Mutating an antibody Fv against a thioredoxin-like protein

The target was a thioredoxin-like fold domain-containing protein from the Terrabacteria group. Its site comprised a helix running from basic to acidic residues, a neighboring hydrophobic patch and their surroundings.

Target sequence: MNIKLVQKIKLDGNSCRKSAKVLNELKELNLLDKIDEIIAADERQQSDSKGFDLAKKYNVSSAPFFIVEKEGTTKIYTAYYRFMKDVFNIIVSEEDEISEMMAQNPELDYI

Starting Fv: VH: QVQLVQSGAEVKKPGASVKVSCKGSGYTLSDYFIHWVRQAPGQRLEWIGEIIPQLGLAYYNQKFKGRVTLTVDISASTAYMELSSLRSEDTAVYYCARQPFSLFLGGGMDVWGQGTLVTVSS VL: DVVMTQSPLSLPVTPGEPASISCRSSQSLYSFFEYDALNWYLQKPGQSPQLLIYGASNRASGVPDRFSGSGSGTDFTLKISRVEAEDVGVYYCMQDLDDPATFGQGTKVEIK

Binder residues are marked HC (heavy chain) or LC (light chain), with sequential numbering along each chain. Each step mutated the template, meaning the best design so far, and was compared with it. Every structure and binding outcome described here was computed rather than measured.

Step 1. LC Glu34Lys with LC Tyr54His was computed to be unfavorable. LC Glu34 had accepted hydrogen bonds from the backbone of target Tyr81 and Arg82, which a lysine side chain cannot do, while framework LC Tyr54 had no consistent contact. The variant could not be placed reliably, and neither mutation was isolated.

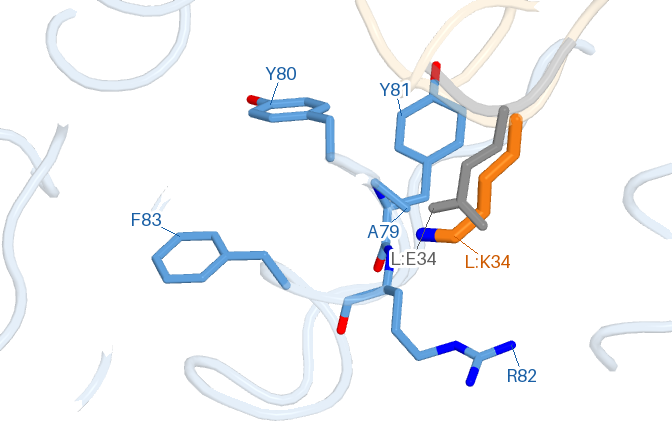
LC Glu34Lys overlaid on the template pose near target Tyr81 and Arg82, with the old side chain gray, the new one orange and target residues blue. Throughout, dashed lines are the polar contacts of just the one model drawn; the description keeps to bonds found in a majority of the models.

Step 2. With HC Tyr59Gln and LC Glu34Ser, predicted affinity decreased sharply. HC Tyr59, in CDR-H2, had hydrogen-bonded to the backbone of target Ser15 and rested against Cys16, Arg17 and Ala20. Removing its ring while shortening LC Glu34 may have loosened two anchors, leaving the binding mode uncertain.

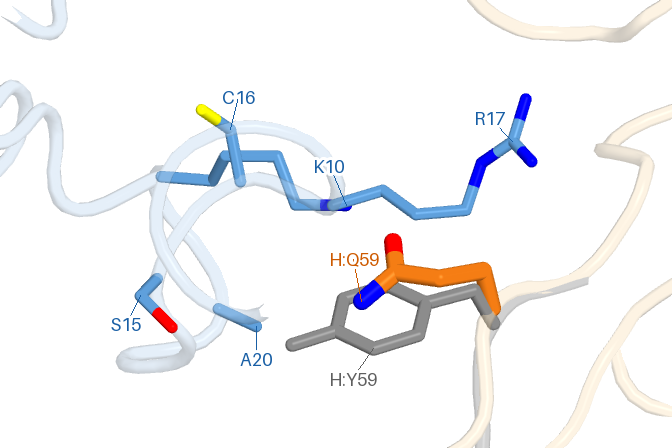
HC Tyr59Gln overlaid on the template pose near target Ser15, Cys16, Arg17 and Ala20.

Step 3. LC Asp99Gln, in CDR-L3, was predicted to be severely damaging. The aspartate had formed a salt bridge with target Arg17, and the neutral amide yielded no dependable model. Negative charge here probably helped hold the basic end of the helix.

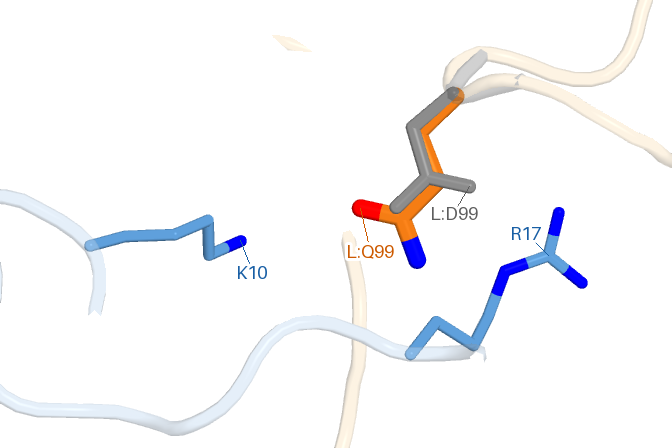
LC Asp99Gln overlaid on the template pose near target Lys10 and Arg17.

Step 4. The predicted effect of HC Phe33Leu, in CDR-H1, was negative. The ring had lain against target Lys21, and a flat aromatic face may support lysine's long chain better than branched leucine does. The variant's own contacts were unresolved.

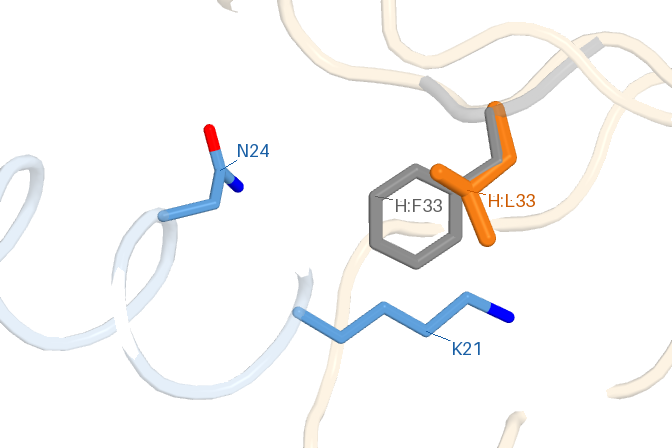
HC Phe33Leu overlaid on the template pose near target Lys21 and Asn24.

Step 5. LC Phe33Leu, in CDR-L1, was predicted to be tolerated, without a gain. The pose shifted, and leucine kept the contact with target Tyr80 but lost Val22, suggesting that a smaller hydrophobic group sufficed. The starting design remained the template.

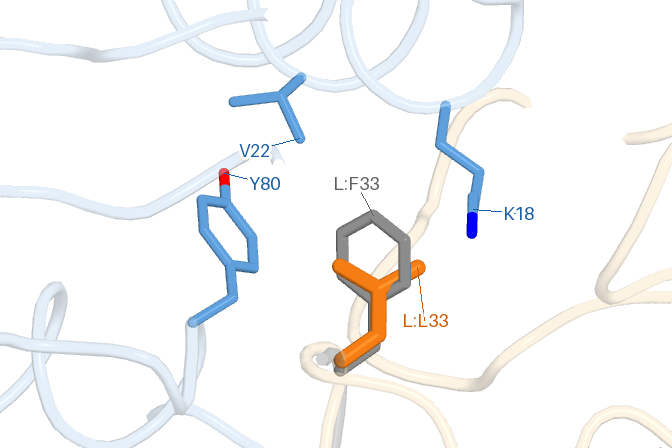
LC Phe33Leu with target Lys18, Val22 and Tyr80.

Step 6. HC Ile52Thr, in CDR-H2, was predicted to destabilize the complex greatly. Isoleucine had only grazed target Ala20, Lys21 and Asn24, yet threonine left the Fv without a credible placement. Such light contacts did not explain the size of the loss.

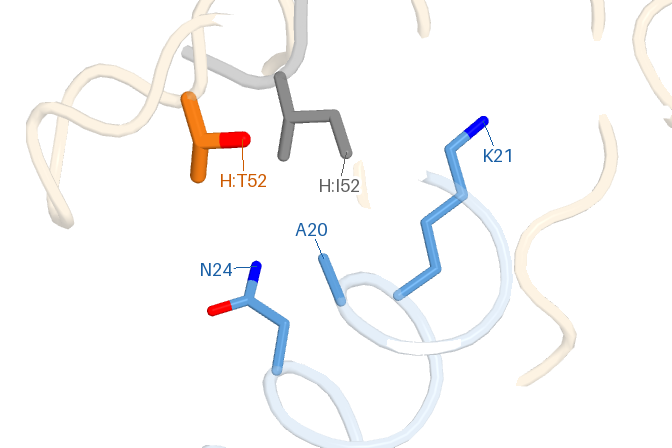
HC Ile52Thr with target Ala20, Lys21 and Asn24.

Step 7. HC Leu55Pro with HC Phe104Trp was computed to be highly unfavorable. HC Leu55 had pressed against target Asn24, while HC Phe104 merely brushed target Glu97. Proline may have distorted CDR-H2, or tryptophan crowded CDR-H3, but no reliable structure distinguished these possibilities.

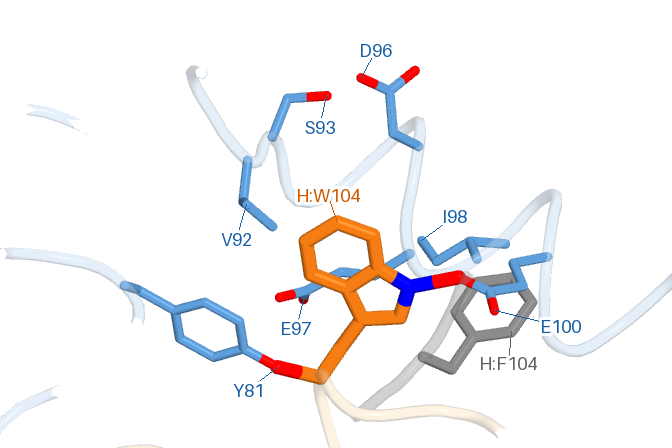
HC Phe104Trp with target Tyr81, Val92 and Glu97.

Step 8. With HC Phe104Leu alone, predicted affinity increased greatly, and the variant became the template. In a shifted pose, leucine nestled among target Tyr80, Tyr81, Met84 and Val92. Neighboring HC Leu103 gained packing with target Val22 and Tyr80, and its backbone hydrogen-bonded to Glu25. Packing was lost between HC Glu50 and target Arg17, and between LC Phe32 and target Val22. The smaller side chain apparently fitted a hydrophobic patch that the ring had not occupied, helping to seat CDR-H3.

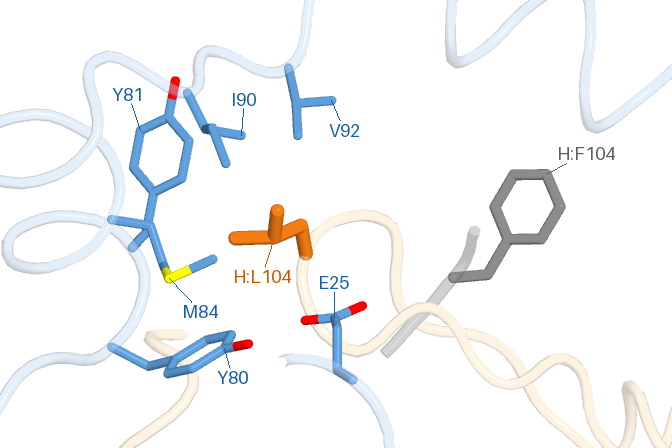
HC Phe104Leu with target Tyr80, Tyr81, Met84 and Val92, the old binder overlaid on the new pose.

Step 9. HC Phe33Pro with HC Ser102Asn had a strongly negative predicted effect. The original residues had respectively leaned on target Lys21 and skimmed Glu25, but neither replacement held a contact. As the pose moved, LC Phe32 regained target Val22, while HC Ile52 lost target Ala20 and HC Leu103 lost target Val22 and Tyr80. The disruption thus seemed to spread beyond the mutated pair.

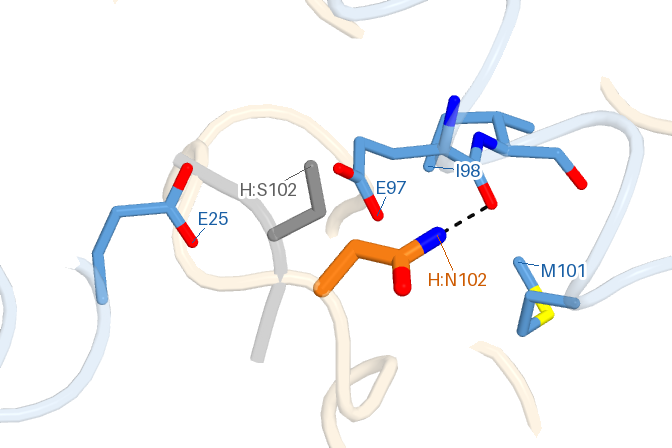
HC Ser102Asn with target Glu25, Glu97 and Met101.

Step 10. HC Gln54Ala with HC Phe101Ser was predicted to be advantageous, and both entered the template. HC position 101 exchanged packing against target Asn24 and Glu28 for a hydrogen bond to Glu28, and HC Leu104 gained contact with target Glu25. HC position 54 stayed marginal. A hydroxyl plausibly suited this acidic surface better than a ring, although the two contributions were not separated.

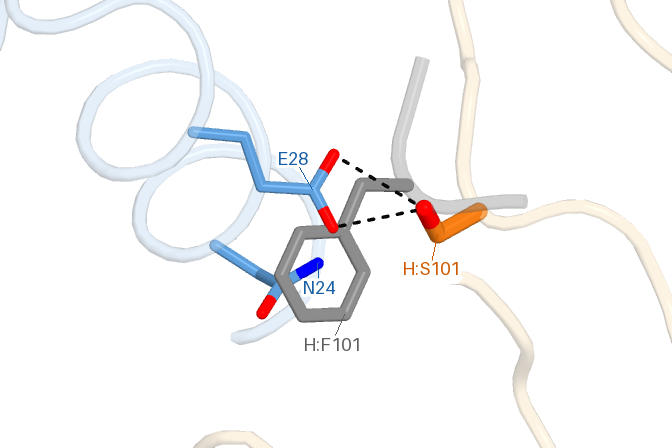
HC Phe101Ser with target Asn24 and Glu28.

Step 11. Combining HC Thr28Gly and HC Phe33Arg was predicted to be very damaging. HC Thr28 had no persistent contact, whereas arginine replaced the ring beside target Lys21 with a like charge. Repulsion or a more flexible CDR-H1 could have contributed, though the resulting geometry was uncertain.

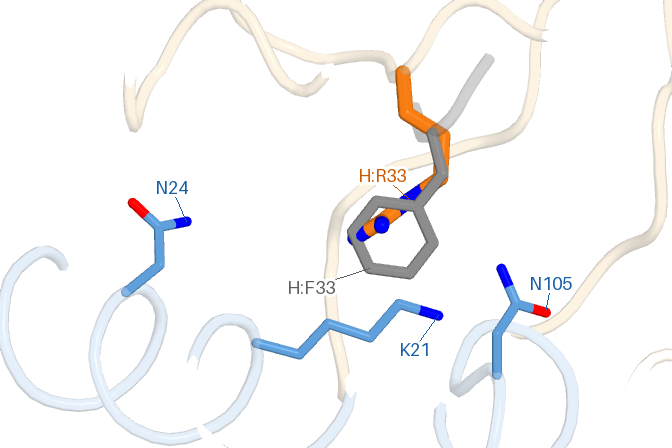
HC Phe33Arg with target Lys21, Asn24 and Asn105.

Step 12. LC Pro100Ser was predicted to stabilize the complex and was carried forward. Proline had made no lasting contact, and serine only just reached target Arg17, but its neighbors changed. LC Asp98 gained a salt bridge with target Lys18 and a backbone hydrogen bond to Arg17. LC Asp99 traded its salt bridge with target Arg17 for a hydrogen bond to that residue's backbone. Removing proline's constraint probably let CDR-L3 rearrange.

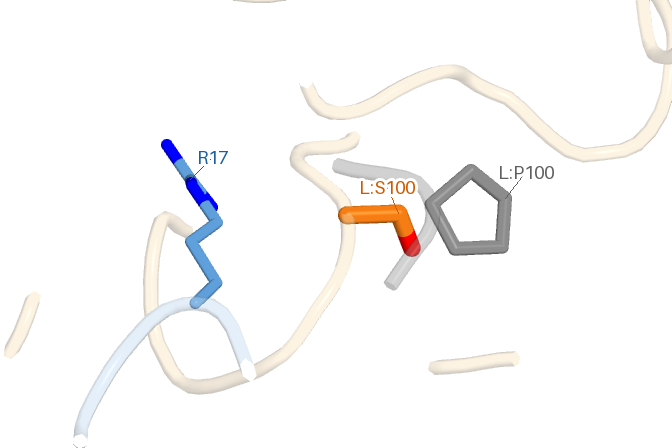
LC Pro100Ser with target Arg17.

Step 13. After HC Leu103His and LC Phe32Tyr, predicted affinity decreased steeply. Histidine kept target Glu25 and reached Leu29 but lost Lys21, Val22 and Tyr80. Tyrosine reached target Lys18 and hydrogen-bonded to the Pro64 backbone, but gave up Phe65, Phe66, Thr78, Ala79 and the backbone pairing with Tyr80. HC Leu104 also lost much of its packing. Added polarity likely suited this hydrophobic region poorly, though either mutation could have dominated.

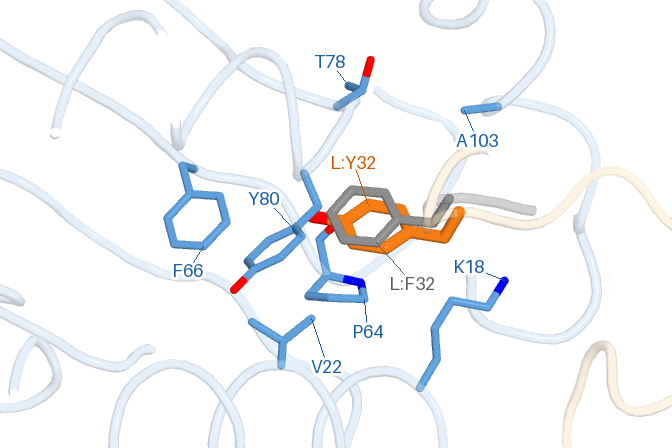
LC Phe32Tyr with target Val22, Pro64, Phe66 and Tyr80, the old binder overlaid on the new pose.

Step 14. HC Ala54Ile was computed to be neutral and was not retained. Alanine had scarcely met target Asn24 and Lys27, whereas isoleucine lay against Lys27 and Glu28. Hydrophobic contact with these charged residues presumably offered little.

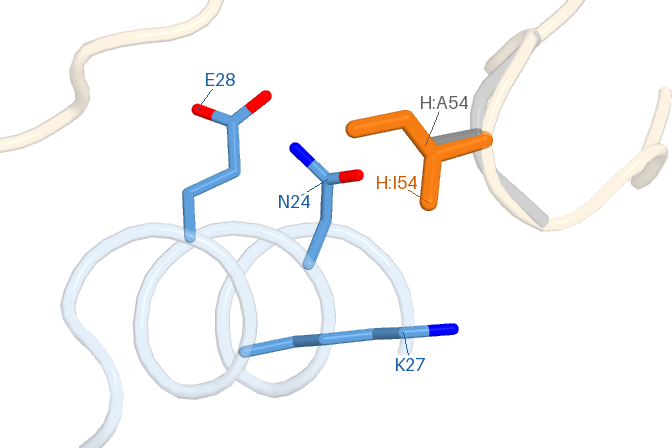
HC Ala54Ile with target Asn24, Lys27 and Glu28.

Step 15. LC Ser100Glu left predicted affinity essentially unchanged, so serine stayed. Glutamate likewise only brushed target Arg17 and formed no salt bridge. This supported the inference that losing proline mattered more than gaining serine.

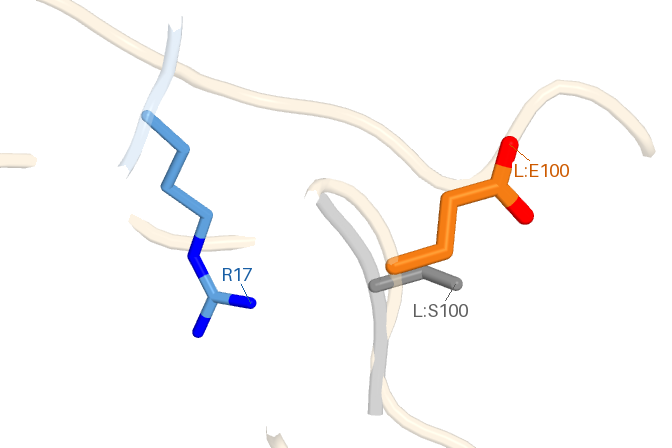
LC Ser100Glu with target Arg17.

Step 16. HC Ala54Tyr was predicted to be tolerated but did not displace the template. The ring spread across target Asn24, Lys27 and Glu28, well beyond alanine's reach. As with isoleucine, covering this polar surface apparently brought no net benefit.

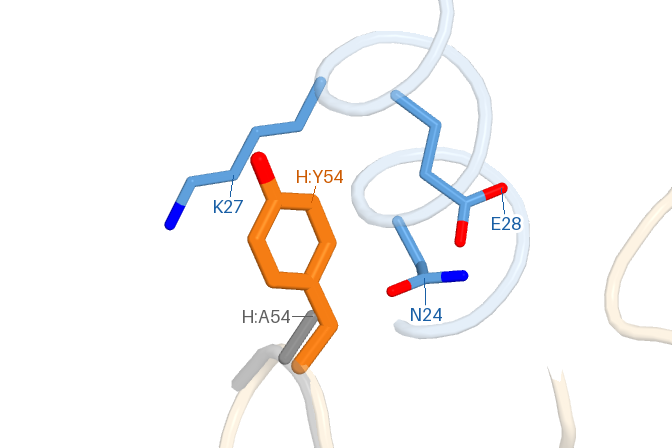
HC Ala54Tyr with target Asn24, Lys27 and Glu28.

The best design overall was that of step 12, carrying HC Gln54Ala, HC Phe101Ser, HC Phe104Leu and LC Pro100Ser. It was computed to be far more favorable than the start, with a confidently modelled interface.

Final Fv: VH: QVQLVQSGAEVKKPGASVKVSCKGSGYTLSDYFIHWVRQAPGQRLEWIGEIIPALGLAYYNQKFKGRVTLTVDISASTAYMELSSLRSEDTAVYYCARQPSSLLLGGGMDVWGQGTLVTVSS VL: DVVMTQSPLSLPVTPGEPASISCRSSQSLYSFFEYDALNWYLQKPGQSPQLLIYGASNRASGVPDRFSGSGSGTDFTLKISRVEAEDVGVYYCMQDLDDSATFGQGTKVEIK

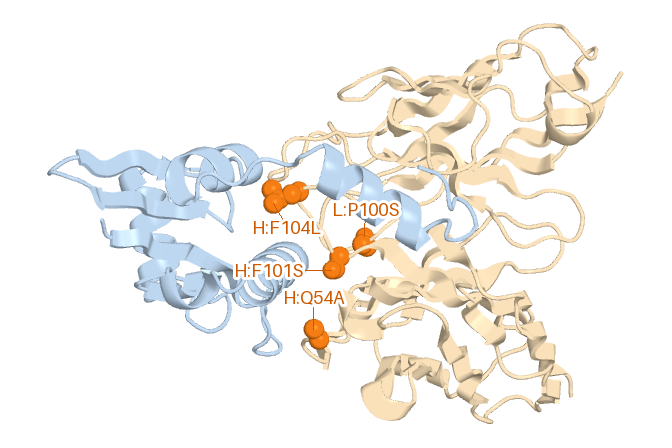
The final complex, with the target pale blue, the binder pale orange and side chains differing from the start as orange spheres.

At the target's hydrophobic patch around Val22, Tyr80 and Tyr81, the predictions favored nonpolar side chains: HC Leu103, HC Leu104, LC Phe32, and either phenylalanine or leucine at LC position 33. LC Glu34 and HC Tyr59 supplied hydrogen bonds to the target backbone.

Along the helix, the favored design paired acids with bases. HC Glu50 met target Arg17 and Lys21, while LC Asp96, Asp98 and Asp99 met target Arg17, Lys18 and nearby Lys10, respectively. It also kept aromatic HC Phe33 against target Lys21, hydrophobic HC Ile52 and Leu55 against target Ala20 and Asn24, and small, polar HC Ser101 beside target Glu28.

The predictions argued against a large aromatic at HC position 104, proline at LC position 100, threonine at HC position 52, neutralizing LC Asp99, removing the HC Phe33 ring, or making HC Leu103 and LC Phe32 more polar together. Extra bulk at HC position 54 added contact without increasing predicted affinity.